Mutating a nanobody against a bacterial DUF4180 protein

The target is a bacterial DUF4180 domain-containing protein: MTTETRHGIPVYACPAEGAPLRDGADALEVVGAALGAGAELVVLPVERLTGDFFRLRSGVAGEIAQKFVNYRLRLAVVGDIAGHLADSAPLRDFVRESNRGRQLWFLASPAELDERLRKTV

The starting nanobody, numbered sequentially along the chain, is: EVQLVESGGGLVQPGGSLTLSCAASGFTFPNYFMAWYRQAPGKKRELVAGISNKGRTLYDDSVKGRFTISRDNAKNSVYLQMNSLRAEDTAVYYCARWPTGGGYYLSKVWGQGTLVTVSS

The two are predicted to dock like this:
Amino acid sequence: MTTETRHGIPVYACPAEGAPLRDGADALEVVGAALGAGAELVVLPVERLTGDFFRLRSGVAGEIAQKFVNYRLRLAVVGDIAGHLADSAPLRDFVRESNRGRQLWFLASPAELDERLRKTV
Amino acid sequence: EVQLVESGGGLVQPGGSLTLSCAASGFTFPNYFMAWYRQAPGKKRELVAGISNKGRTLYDDSVKGRFTISRDNAKNSVYLQMNSLRAEDTAVYYCARWPTGGGYYLSKVWGQGTLVTVSS
Repeated sequence: MTTETRHGIPVYACPAEGAPLRDGADALEVVGAALGAGAELVVLPVERLTGDFFRLRSGVAGEIAQKFVNYRLRLAVVGDIAGHLADSAPLRDFVRESNRGRQLWFLASPAELDERLRKTV
Repeated sequence: EVQLVESGGGLVQPGGSLTLSCAASGFTFPNYFMAWYRQAPGKKRELVAGISNKGRTLYDDSVKGRFTISRDNAKNSVYLQMNSLRAEDTAVYYCARWPTGGGYYLSKVWGQGTLVTVSS
């Protein structure tokens, strides 16, 4: 388990390698790792997510995100989701609204995470 | 060296209760995230409950409100109180120590398991 502090926030970077998170039960493994490491924010690579996560009607995104909320962990999904965004107006709206908040972010790179955290003193 | 020894499994009726215990040795127990997993026949091993080194707890939705994980650092032990047991709780239950440190997933350490059977 690895954490590093970014702008005063302990961050757990979930590895890109591993089984995909298909539901809330799979998300609990990541939550447990983050809690054990003392993190307040989790970086989750897009590679660890399934297509169902990006199909909002599946309910998977909500189910997974709720686990992080329940354990007071912020979540940053990092990677290229342009293909998913092109195919779904509801997803574009969801990502835009999520990125306006502090709980769930969709970011292209770890550098973008640093920029966001710097701005949220 | 590192050992996790589960106990407390058995046969119980639906609606009954059991307490599982896991005695740990060979490592600095208070520093580790500890968990209970279960595996029913033909299914993957699933996280049931976890407790951090600082006492933060987490639960699978299927057991929340019925099961309680706890730890006693003086006794190097972790417990699972299981109430309102159902037939679907039938499984082999495993104590696990989660890895700490490092930049990568290391292997969990597992106990040998204890069988819980919920049957009328």

All structures and binding changes described here are computed predictions rather than experimental observations.

The first trial combines F33→G and Y105→W in the binder, and the pair is a large predicted loss for binding. In the parent, F33 of CDR1 lies against the target's helical G32, and Y105 of CDR3 against the target's loop residue P15. Glycine would give up the first contact and tryptophan might crowd the second, but the variant cannot be placed reliably, and neither mutation can be blamed alone. The starting design remains the parent.

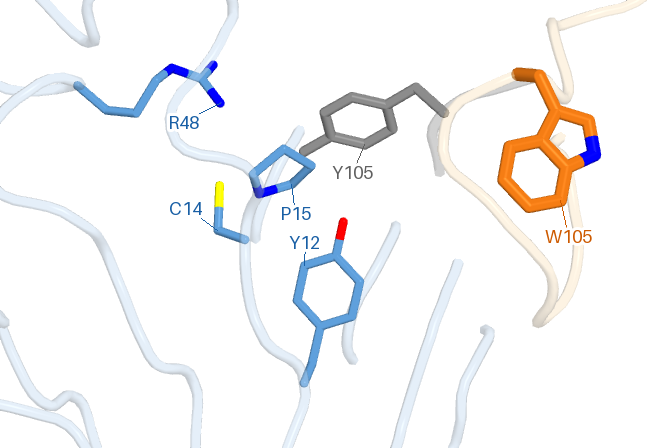
Y105→W laid onto the parent's pose, with the old side chain gray, the new one orange, and target Y12, C14, P15 and R48 blue. In every panel, a dashed line is a polar contact in that particular model; a bond that most other predictions lack is treated as absent in the text.

Next is Y105→H alone, and against the parent this variant is predicted to bind tighter. Histidine rests on target P15 just as tyrosine does, so the contact itself does not explain the gain, though a smaller ring may fit more comfortably beside this loop. The variant becomes the parent.

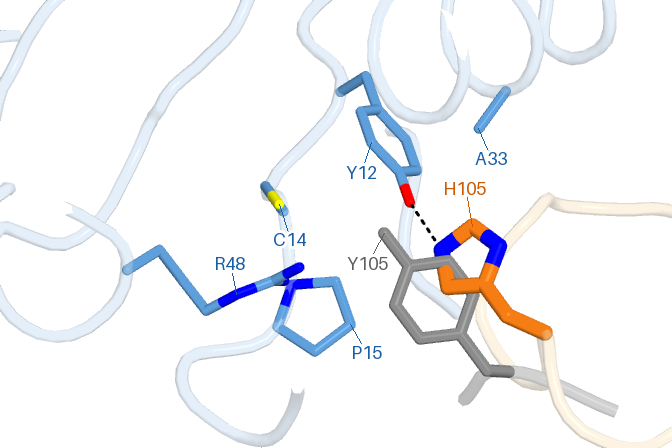
Y105→H beside target Y12, C14, P15, A33 and R48.

If the binder takes on F33→T and G102→V, its engagement with the target is expected to be impaired. In the current parent, F33 covers target G32 and G36, and the backbone of G102 in CDR3 hydrogen-bonds to target Y12. With no dependable pose for the variant, I can only suggest that threonine is too short to cover the glycines, or that valine restricts the loop. Neither mutation is kept.

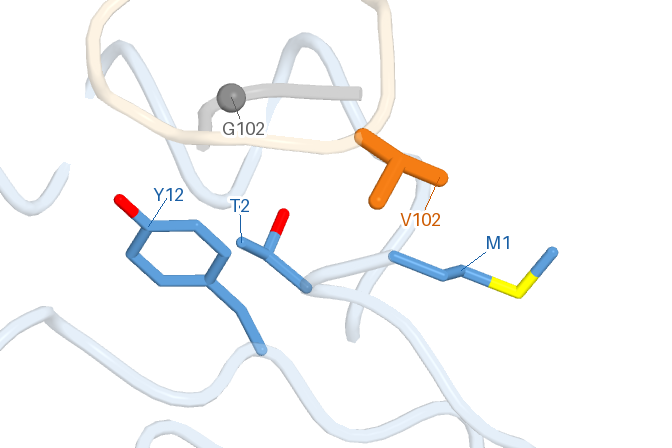
G102→V laid onto the parent's pose, near target M1, T2 and Y12.

With F33→V and G103→D, the modelled complex is less tightly bound than the parent's. The binder's G103 has no consistent target contact to lose, and the variant's placement is again uncertain. Valine, like threonine, is short and branched near the backbone, so it may fail to reach target G32 and G36, although the new charge in CDR3 could also be responsible. The parent stays.

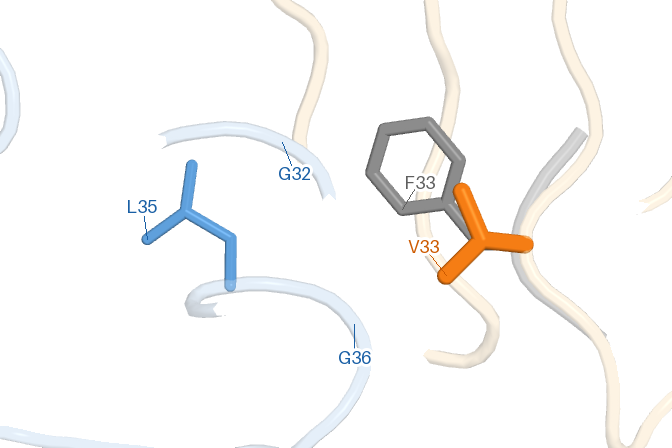
F33→V opposite target G32, L35 and G36.

The CDR3 pair W98→V and G101→D is predicted to be binding-neutral. The binder's W98 spreads over target E29, G32 and A33, whereas valine only grazes G32. Binder residue 101 goes from brushing target T2 to hydrogen-bonding with it through the backbone. Elsewhere, binder F33 trades target G32 for L35, and binder H105 leaves target P15. The new contacts may offset the lost ones, so this does not show that the tryptophan is dispensable. The pair is not carried forward.

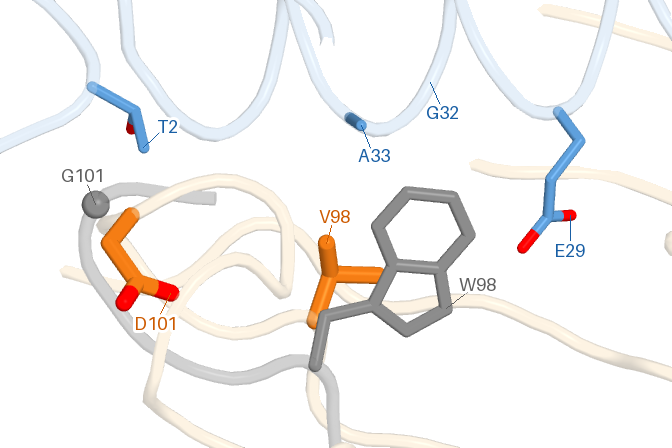
W98→V and G101→D with target T2, E29, G32 and A33.

Set the variant with F33→Y and G103→I against the parent, and its predicted binding is far weaker. Tyrosine adds only a hydroxyl to the ring lying on target G32 and G36, but burying that group against a helix without a partner could be costly. Equally, isoleucine at binder position 103 may forbid a turn that glycine allows. No trustworthy pose emerges to separate these ideas, and both mutations are dropped.

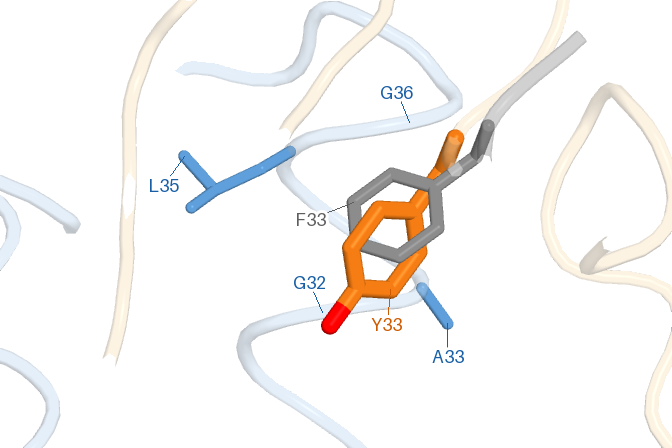
F33→Y facing target G32, A33, L35 and G36.

Give the binder F33→M and Y104→G, and its engagement is expected to be enhanced. Methionine keeps the packing against target G32 and G36. Glycines leave a shallow, exposed stretch on a helix, and a long, flexible, nonpolar side chain plausibly moulds to it well. In CDR3, Y104 has no persistent contact, while its replacement lightly touches target A33, and the binder's framework L47 now also meets target E29. The credit cannot be divided, and both mutations pass into the new parent.

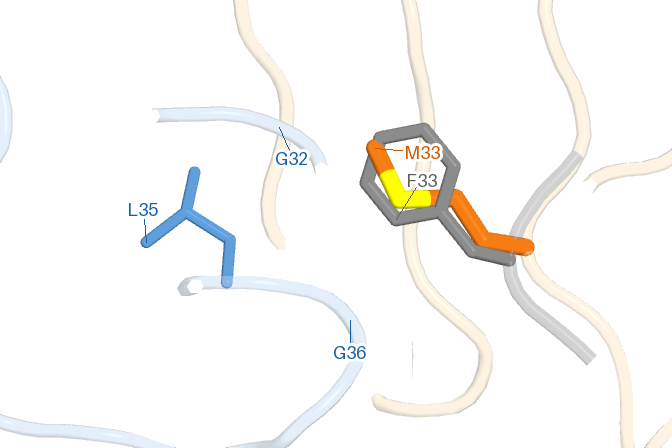
F33→M against target G32, L35 and G36.

The complex carrying P99→S and L106→I, both in CDR3, is computed to hold together more tightly than the parent's. Neither proline nor serine at 99 engages the target steadily, but I106 settles on target A33, where leucine has no stable contact. The binder's G104 also gains a backbone hydrogen bond to target Y12, while its framework K44 loses a salt bridge to target D26. My inference is that the loop reseats itself, perhaps freed by the loss of proline, perhaps drawn in by isoleucine meeting the alanine's methyl group. Both mutations are carried forward.

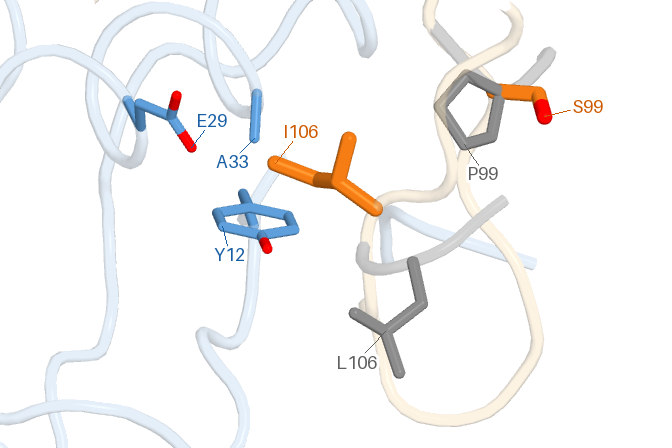
L106→I and P99→S, with the old binder laid onto the new pose, near target Y12, E29 and A33.

G101→D, now on its own, is neutral for predicted binding. The glycine just skims target T2, and the aspartate makes no lasting contact, so the hydrogen bond that appears alongside W98→V does not recur. This part of CDR3 seems able to accept a charge without profiting from it. The parent is unchanged.

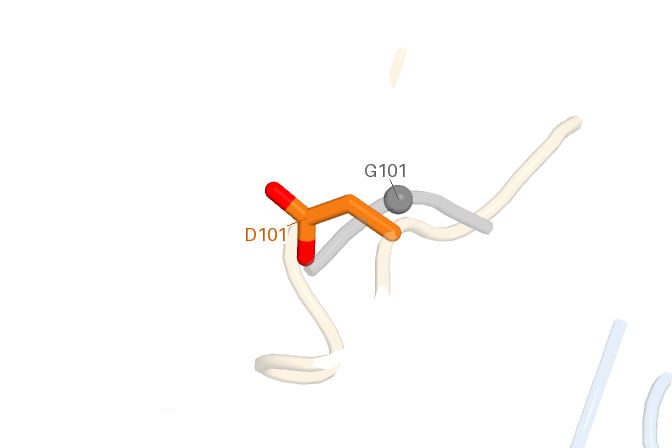
G101→D, with no target residue close enough to be drawn.

Compare the variant bearing T57→K and T100→I with the parent, and the two are predicted to bind about the same. In CDR2, T57 lightly touches target L35 and Y71, and lysine retains only the touch on Y71. In CDR3, T100 grazes target T2 and Y12, while isoleucine packs properly against target T2 and A33. The extra packing brings no evident net benefit, and the pair is set aside.

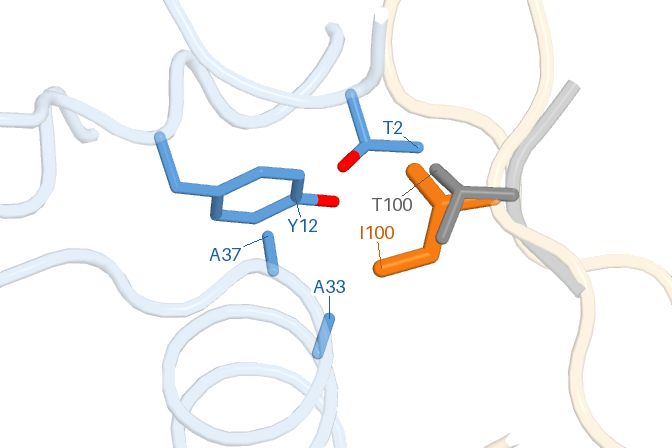
T100→I among target T2, Y12, A33 and A37.

If T100→I comes with G102→P instead, engagement is expected to be preserved. Isoleucine again lies against target T2 and A33. In this parent, G102 no longer has a steady partner, with G104 supplying the binder's bond to target Y12, and proline finds none either. That may be why such a rigid residue is tolerated here. The parent is retained.

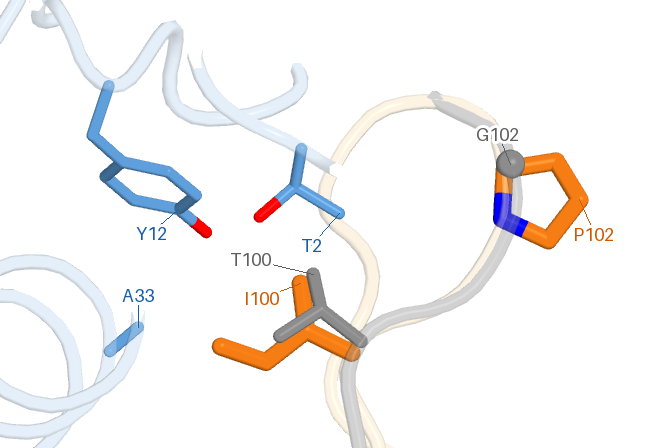
T100→I and G102→P near target T2, Y12 and A33.

With Y59→P in CDR2, the complex is predicted to be far less tightly bound than the parent's. The binder's Y59 hydrogen-bonds through its backbone to target Y71, while proline makes only glancing contact with target L28 and Y71. Proline has no amide hydrogen and constrains the main chain, either of which could break that bond. The neighbouring binder residues adjust: R56 leans on target Y71, T57 forms a backbone hydrogen bond to it, and L58 meets target V31. However, binder M33 loses target G36 and binder W98 loses target A33, suggesting that the disturbance spreads across the interface. The mutation is discarded.

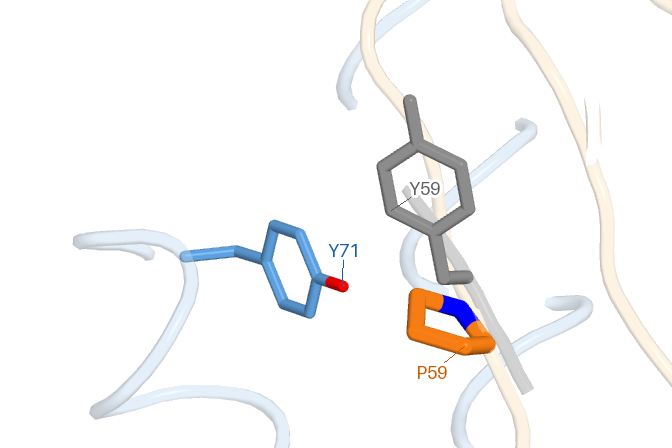
Y59→P next to target Y71.

G104→I with K108→R is a large loss for computed binding. At binder position 108, arginine keeps the salt bridge that lysine makes with target E29. At 104, isoleucine reaches target P15, but the backbone hydrogen bond to target Y12 disappears. I suspect position 104, since glycine may let the main chain approach more closely than a branched residue can, but the trial does not isolate it. Neither mutation is adopted.

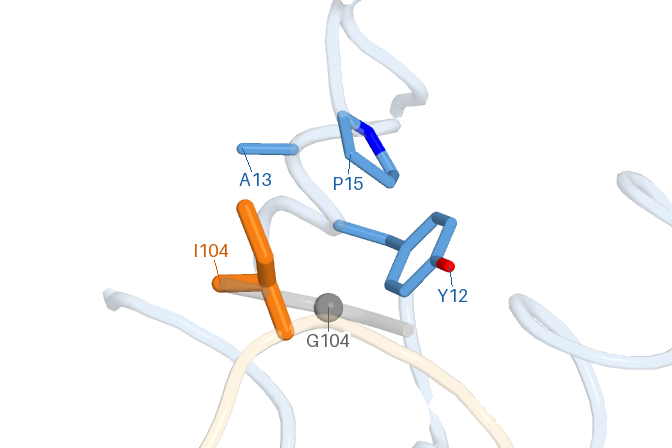
G104→I beside target Y12, A13 and P15.

Taking G102→P alone, variant and parent are predicted to bind about equally. Neither residue holds a contact with the target, which supports the idea that this point in the loop now lies outside the working interface. The parent keeps its glycine.

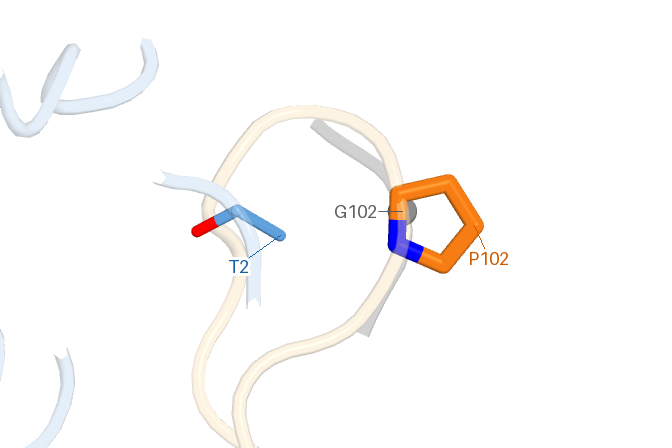
G102→P near target T2.

If the binder takes on only T100→I, its modelled engagement is preserved. Threonine's faint contacts with target T2 and Y12 give way to packing against target M1 and A33. Every variant with this isoleucine gains packing without gaining predicted affinity, which the contacts alone do not explain. The mutation is not kept.

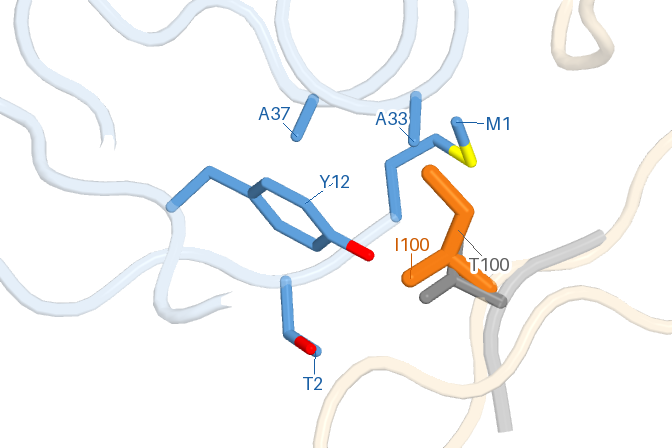
T100→I with target M1, T2, Y12, A33 and A37.

The best design overall carries F33→M, P99→S, Y104→G, Y105→H and L106→I. It is predicted to bind far better than the starting nanobody, with moderate confidence in the modelled interface. Its sequence is: EVQLVESGGGLVQPGGSLTLSCAASGFTFPNYMMAWYRQAPGKKRELVAGISNKGRTLYDDSVKGRFTISRDNAKNSVYLQMNSLRAEDTAVYYCARWSTGGGGHISKVWGQGTLVTVSS

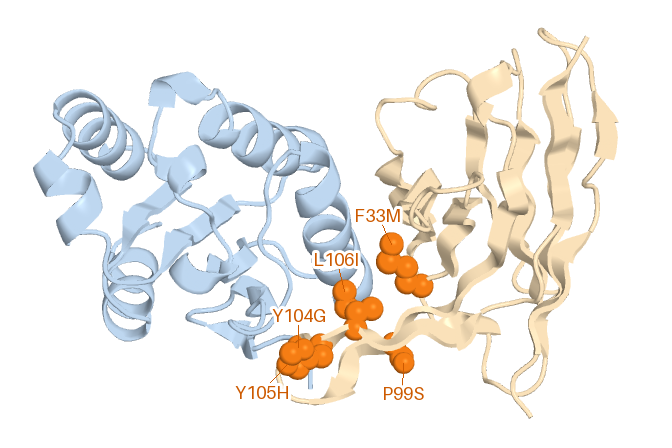
The whole final complex, with the target pale blue, the binder pale orange, and side chains that differ from the start as orange spheres.

What the predictions favor on this target is nonpolar cover for the small helical residues G32, A33 and G36. The binder supplies it with a flexible methionine at 33, a broad tryptophan at 98 and an isoleucine at 106. Its L47 and L58 extend that cover to target L28, with L58 also reaching target L35 and Y71. Polar anchors surround the patch: binder Y37 and a positive side chain at 108 engage target E29, binder D61 pairs with target K67, and binder R56 and the backbone of Y59 hydrogen-bond to target Y71. Most of these supporting positions are never mutated, so their roles rest on the modelled structure. On the CDR3 side, the favored arrangement has glycine at 104 offering its backbone to target Y12, and histidine rather than tyrosine at 105 against target P15 and E17.

The clearest thing to avoid in the binder is proline at 59. Glycine, threonine, valine or tyrosine at 33, valine at 102, aspartate or isoleucine at 103, isoleucine at 104 and tryptophan at 105 all accompany predicted losses, though always with a second mutation. Isoleucine at 100, aspartate at 101 and proline at 102 are tolerated but add nothing evident. Above all, the predictions favor keeping the target's helix closely covered and the backbone hydrogen bonds to its Y12 and Y71 intact.